# Designing a minibinder against a DUF6968 domain

An arginine stood out from one helix of the target, a long, charged side chain among a methionine, a serine and several alanines. Beside that helix lay a strand bearing a phenylalanine, and loops carrying two aspartates. This site belonged to a DUF6968 domain-containing protein from Streptomyces tubercidicus.

Target sequence: MAMVYELGEVMAERELEAVTRDGGRTPVVVKLGTPHPDPLGTGEDWCCPHQILGLGDENVLAAFGVDSLQAFLMATRSLKAHLAERSAAASVTLTWLGQPHLGRLNIYPEPE

Starting binder, 73 residues: SMSLEEKIKRLEELIKKYGVEVEPPPSDSPKDIIIMYLVAVNKVMKKIRPRDKEVQKFLLDLLDDLEKELEKQ

All structures and effects on binding were computed by a model, and none was measured.

The starting binder laid its second helix along the target's helix, from Met74 to Glu85. Its third helix offered Asp64 and Glu67 to the target's Arg77, and the loop between them reached the target's Phe64 and Asp45. Each design was made from the best one so far, the incumbent, and compared with it.

## Design 1: Pro26→Ala/Asn42→Phe/Met45→Lys/Lys46→Glu

In the binder's second helix, Asn42 hydrogen-bonded to the backbone of target Ser78, Met45 touched target Met74, and Lys46 lay against target Phe64. Loop residue Pro26 had no lasting contact.

Predicted affinity rose sharply, and this design became the incumbent. Phe42 spread across the target's Met74, Arg77, Ser78 and Ala81, while Ala26 reached target Ala88. Lys45 and Glu46 kept their predecessors' partners. An aromatic ring plausibly suited the shallow surface left by serine and alanine, but the credit could not be divided among four edits.

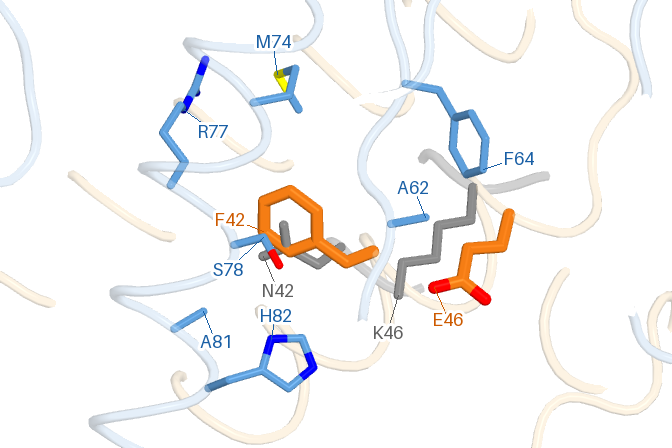
Asn42→Phe and Lys46→Glu near target Phe64, Met74, Arg77, Ser78 and Ala81, with old side chains gray, new ones orange and target residues blue. Here and below, any dashes link polar atoms that lie close in one sampled model; the text goes by what most predictions agree on, which may be fewer bonds.

## Design 2: Leu38→Gln

Leu38, in the binder's second helix, only grazed target Ala81.

The edit raised predicted affinity and was carried forward. Gln38 also touched Ala81 only lightly, but elsewhere binder Glu46 gained a hydrogen bond to target Tyr5, and binder Arg49 a salt bridge to target Asp38. A polar side chain may have suited this partly exposed position, although its own contacts did not explain the gain.

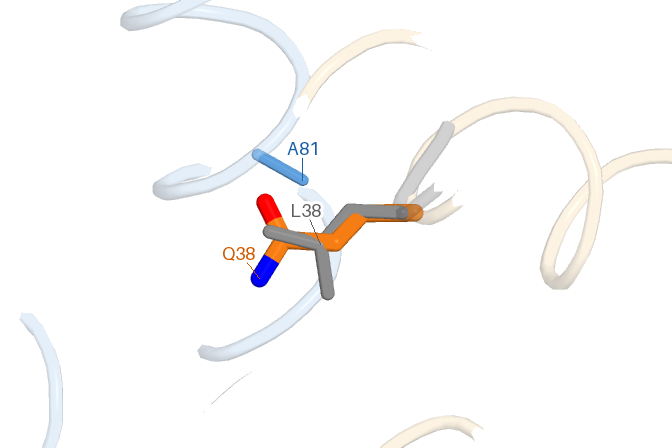
Leu38→Gln beside target Ala81.

## Design 3: Val39→Leu

The neighboring binder residue, Val39, sat against the target's Ala81, His82 and Glu85.

With leucine there, predicted affinity fell, and the incumbent stayed. Leu39 reached the same three residues, while binder Glu46 lost its packing against target Tyr5. Valine probably filled the space already, so an extra carbon could have nudged the helices out of their fit.

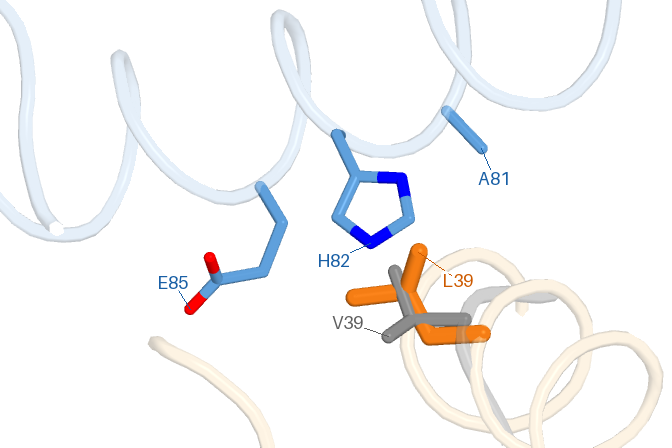
Val39→Leu with target Ala81, His82 and Glu85.

## Design 4: Lys9→Glu/Ile15→Leu/Lys16→Glu/Lys68→Glu

Three of these positions lay in the binder's first helix, and Lys68 lay in its third. None was in steady contact with the target.

Predicted affinity fell, so the edits were dropped. The new residues made no steady contacts either, and binder Glu46 lost its hydrogen bond to target Tyr5. Three charge reversals made the binder much more negative, perhaps a disadvantage against an acidic target, but the contacts gave no clear cause.

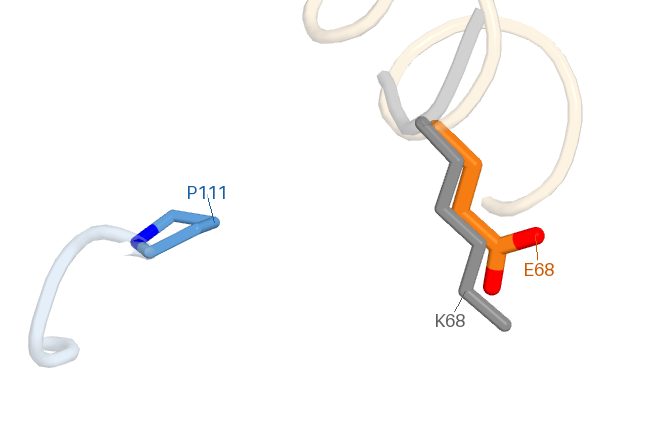
Lys68→Glu with target Pro111.

## Design 5: Ile35→Leu/Glu71→Phe

Ile35, early in the binder's second helix, rested on target Ala84 and Glu85. Glu71, near the end of the third, had no regular partner.

Predicted affinity held about level, and the incumbent remained. Leu35 kept both contacts and Phe71 found target Pro111, but the binder's Val39 lost target Ala81 and its Glu46 lost target Tyr5. The new peripheral contact was either worth little or offset by those losses.

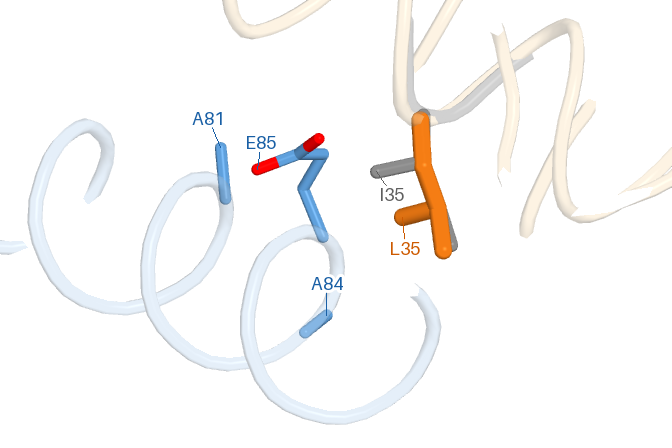
Ile35→Leu with target Ala81, Ala84 and Glu85.

## Design 6: Glu67→Ile

From the binder's third helix, Glu67 formed a salt bridge with target Arg77.

This single edit sent predicted affinity steeply down and was rejected. The complex could no longer be modelled with confidence, so no new contacts could be assigned. Isoleucine cannot pair with an arginine's charge, and the lost bridge had likely helped to hold the third helix against the target.

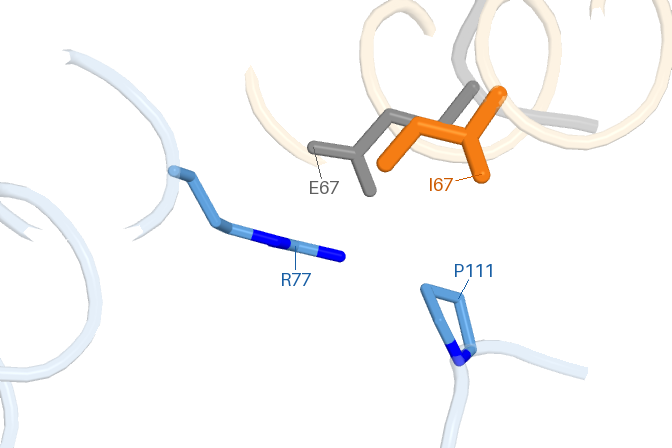
Glu67→Ile with target Arg77 and Pro111.

## Design 7: Ile35→Leu/Lys47→Asp/Leu63→Phe/Lys68→Leu

On the binder, Ile35 touched target Ala84 and Glu85, Lys47 brushed target Met1, and Leu63 in the third helix leaned on target Arg77. Lys68 had no stable contact.

A large fall in predicted affinity left the incumbent in place. Leu35 kept its partners, Phe63 touched target Ala81 as well as Arg77, and Asp47 and Leu68 made no lasting contact. The binder's Lys45 lost target Met74, and its Glu46 lost target Tyr5. A second ring may have crowded the surface already covered by binder Phe42, though that edit was not isolated.

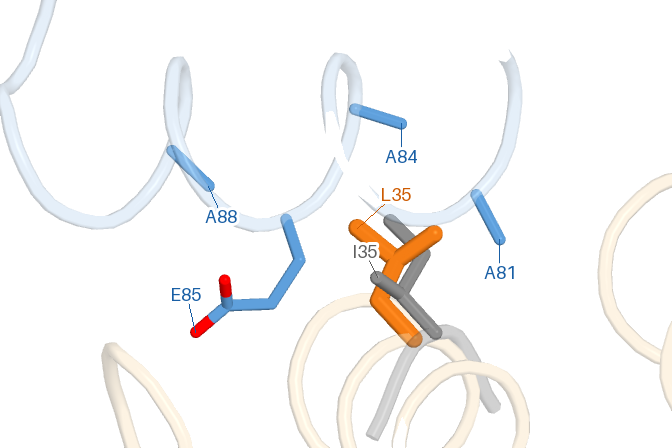
Ile35→Leu with target Ala81, Ala84, Glu85 and Ala88.

## Design 8: Glu23→Lys/Leu60→Asp

Binder Glu23, in a loop, barely reached target Glu85. Leu60, in the third helix, lay against target Met74.

Predicted affinity rose, making this the new incumbent. Lys23 and Asp60 touched those same residues only faintly. Binder Glu46 traded target Tyr5 for a hydrogen bond to the backbone of target Ala62, and binder Lys45 left target Met74. Lysine may have relieved repulsion from Glu85, and aspartate added negative charge near target Arg77, but neither formed a salt bridge and their effects were not separated.

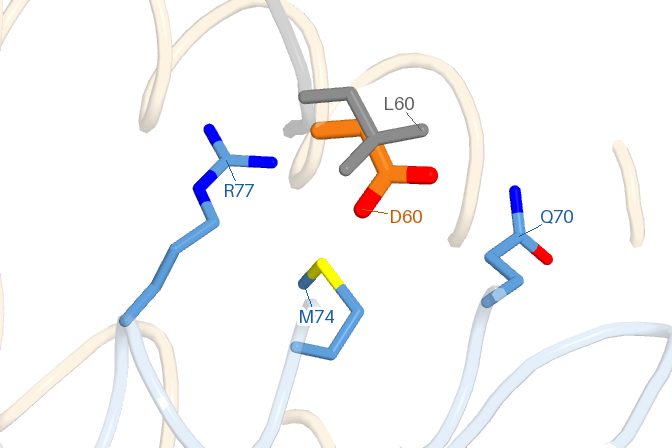
Leu60→Asp with target Gln70, Met74 and Arg77.

## Design 9: Glu46→Trp

Binder Glu46 now both hydrogen-bonded to the backbone of target Ala62 and packed against target Phe64.

Tryptophan brought a steep fall in predicted affinity and was not kept. Its rings touched the target's Met3, Tyr5, Leu61, Ala62 and Phe64, but the backbone bond vanished and the binder shifted. Binder Arg49 lost its hydrogen bond to target Tyr5 and its bridge to target Asp38. The added packing apparently could not repay the polar contacts it displaced.

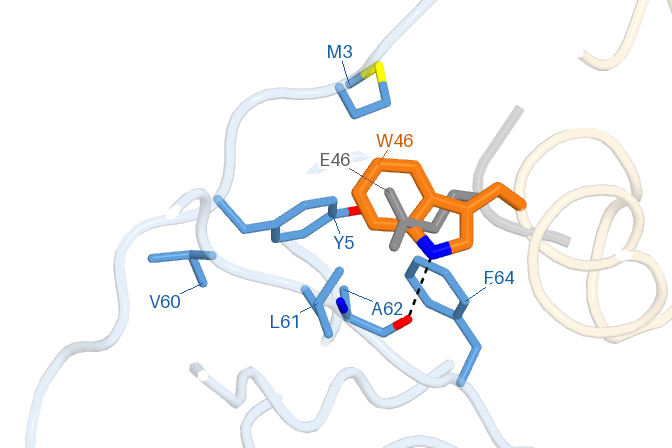
Glu46→Trp among target Met3, Tyr5, Leu61, Ala62 and Phe64.

## Design 10: Ala26→Ser/Arg51→Glu/Leu63→Ala/Glu67→Asp

Binder Ala26 touched target Ala88, and loop residue Arg51 bridged target Asp38 and Asp45 while resting on target Phe64. Binder Leu63 and Glu67 both engaged target Arg77.

Predicted affinity fell sharply, and the set was discarded. Ser26 added a hydrogen bond to the backbone of target Ala89, and Asp67 preserved the bridge to Arg77. Ala63, however, hardly reached that arginine, and Glu51 only skimmed target Leu40. Placing an acid near two aspartates was a likely cost, possibly compounded by the lost leucine packing.

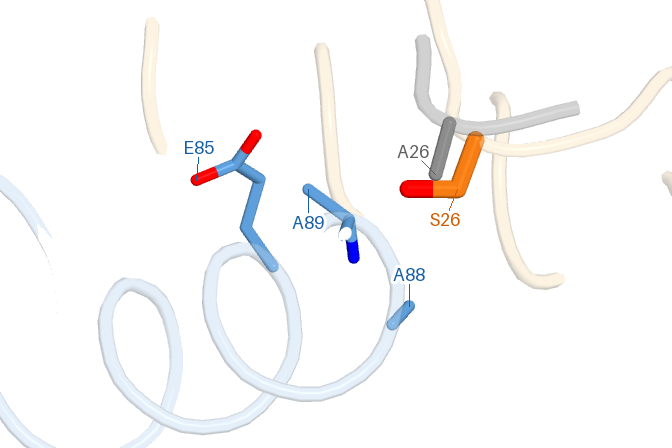
Ala26→Ser with target Glu85, Ala88 and Ala89.

## Design 11: Ile35→Val/Phe42→Ile/Glu46→Arg/Arg49→Ile

The binder's Ile35 and Phe42 lay on the target's helix, and its Glu46 held target Ala62 and Phe64. Its Arg49 engaged target Tyr5, Asp38 and Leu40.

Predicted affinity fell far below that of the incumbent, which stayed. The binder adopted a different pose, with Val35 grazing target Gln70 and the other three new residues making no steady contact. Several anchors had changed at once, so no single one could be blamed from this design.

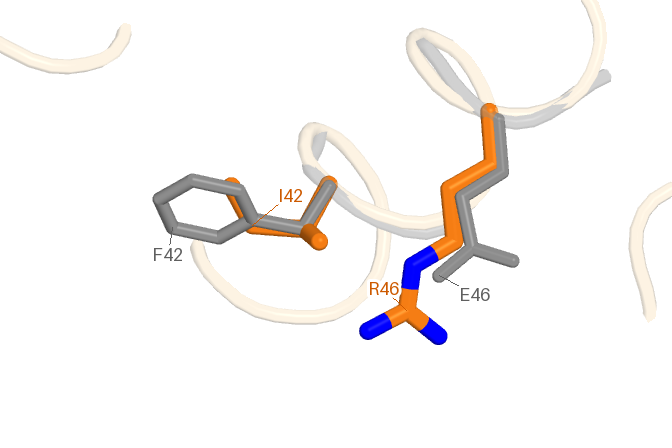
Phe42→Ile and Glu46→Arg, with the old binder laid onto the new pose and no target residue close enough to be drawn.

## Design 12: Val39→Ile

Binder Val39 still nestled against target Ala81, His82 and Glu85.

Isoleucine lowered predicted affinity and was set aside. It kept all three partners, but binder Glu46 lost its bond to the backbone of target Ala62. Isoleucine shares valine's branching and leucine does not, yet both fared worse, which pointed to size as the limit.

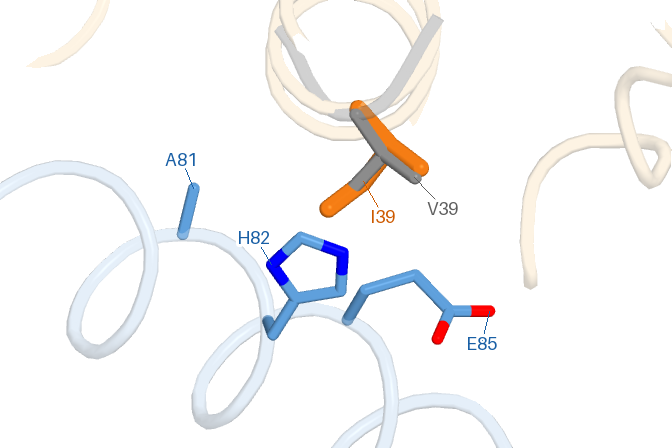
Val39→Ile with target Ala81, His82 and Glu85.

## Design 13: Ile35→Leu

Binder Ile35, in contact with target Ala84 and Glu85, was here edited alone.

Predicted affinity was essentially unchanged, and isoleucine stayed. Leu35 met the same partners, although binder Val39 lost target Ala81. The position seemed to accept either isomer, suggesting that the fall in Design 7 came from the other edits.

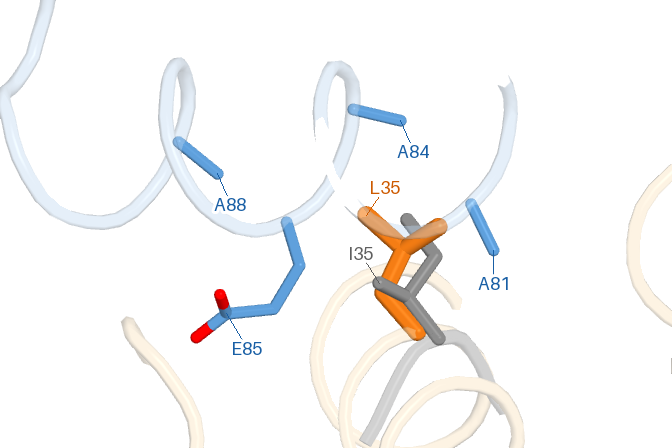
Ile35→Leu with target Ala81, Ala84, Glu85 and Ala88.

## Design 14: Glu46→Arg

The binder's Glu46, which held the target's strand at Ala62 and Phe64, was the only residue changed.

Predicted affinity fell steeply, and glutamate was retained. The binder took up a different pose, in which Arg46 barely met target Val66. Arginine's side chain cannot accept a backbone hydrogen bond, and its charge may have clashed with binder Arg49 and Arg51. This edit alone could have accounted for the fall in Design 11.

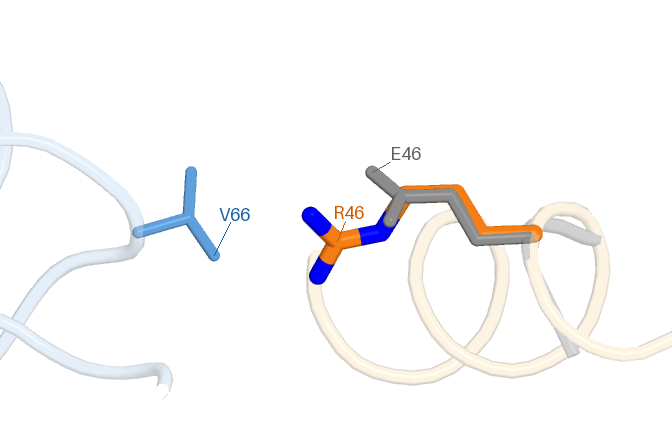
Glu46→Arg with target Val66, the old binder laid onto the new pose.

## Design 15: Glu46→Asn/Leu63→Val

Binder Glu46 contacted target Ala62 and Phe64, while binder Leu63 lay along target Arg77.

The pair lowered predicted affinity and was not adopted. Asn46 preserved both the backbone bond and the packing, whereas Val63 touched target Met74 instead of Arg77. The cost could have come from the lost charge at 46, the shorter reach at 63, or both.

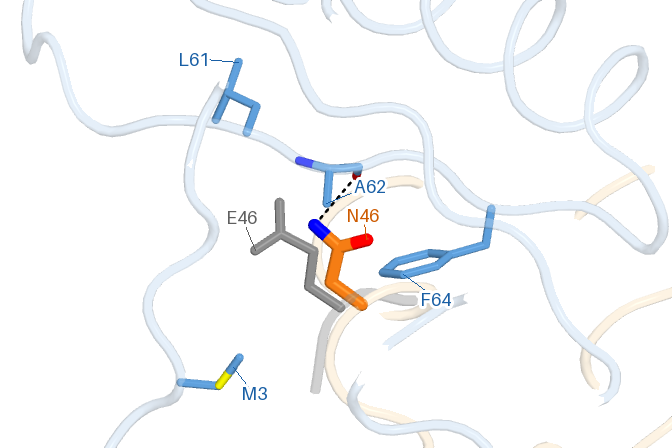
Glu46→Asn with target Met3, Leu61, Ala62 and Phe64.

## Design 16: Lys9→Glu/Arg10→Tyr/Lys23→Glu/Val39→Ile

The binder's Lys9 and Arg10 had no steady target partners. Its Lys23 brushed target Glu85, and its Val39 touched target Ala81, His82 and Glu85.

A large fall in predicted affinity ruled these edits out. Ile39 kept its partners and the other three made no lasting contact, but the binder shifted, and its Phe42, Glu46 and Arg49 lost contacts with target Ala81, Ala62 and Tyr5, respectively. Ile39 alone had cost less, so the other edits, which all removed positive charge, probably deepened the fall.

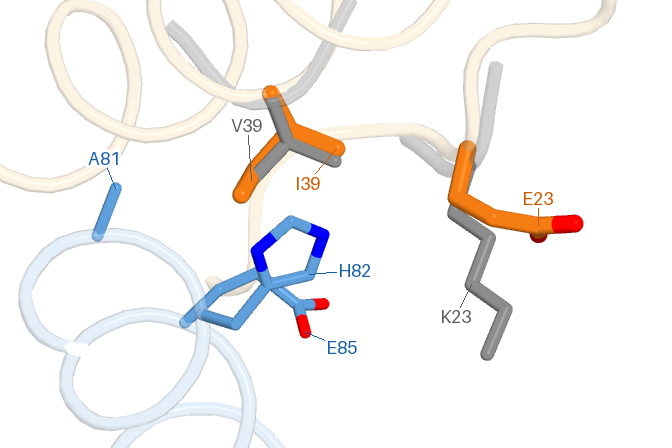
Val39→Ile and Lys23→Glu with target Ala81, His82 and Glu85.

## The best design

Design 8 was the best overall, with a confidently modelled interface and a predicted affinity far above the start. It carried Glu23→Lys/Pro26→Ala/Leu38→Gln/Asn42→Phe/Met45→Lys/Lys46→Glu/Leu60→Asp.

Final binder: SMSLEEKIKRLEELIKKYGVEVKPPASDSPKDIIIMYQVAVFKVKEKIRPRDKEVQKFLDDLLDDLEKELEKQ

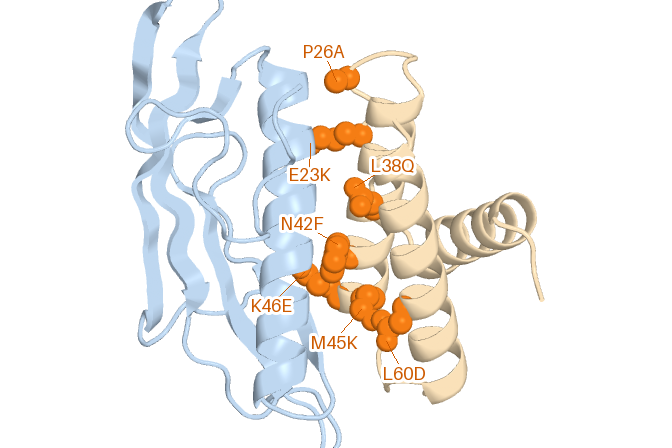
The whole final complex, with the target pale blue, the binder pale orange and side chains that differ from the start as orange spheres.

## What this target wanted from a binder

Along the target's helix, the predictions favored phenylalanine at binder position 42, valine at 39, isoleucine or leucine at 35, and glutamine over leucine at 38. Target Arg77 was best served by acids at binder positions 64 and 67, with leucine at 63. At the target's strand, they favored glutamate at binder position 46, bonded to the backbone of Ala62, with arginines at 49 and 51 facing the target's aspartates. Phe42, Leu63 and those arginines were tested only in combinations, and binder Asp64 was never varied.

The predictions argued against enlarging binder position 39, placing tryptophan or arginine at 46, and replacing the acid at 67 with isoleucine. Less firmly, they disfavored stripping positive charge from the binder, or adding bulk at the expense of well-placed polar contacts.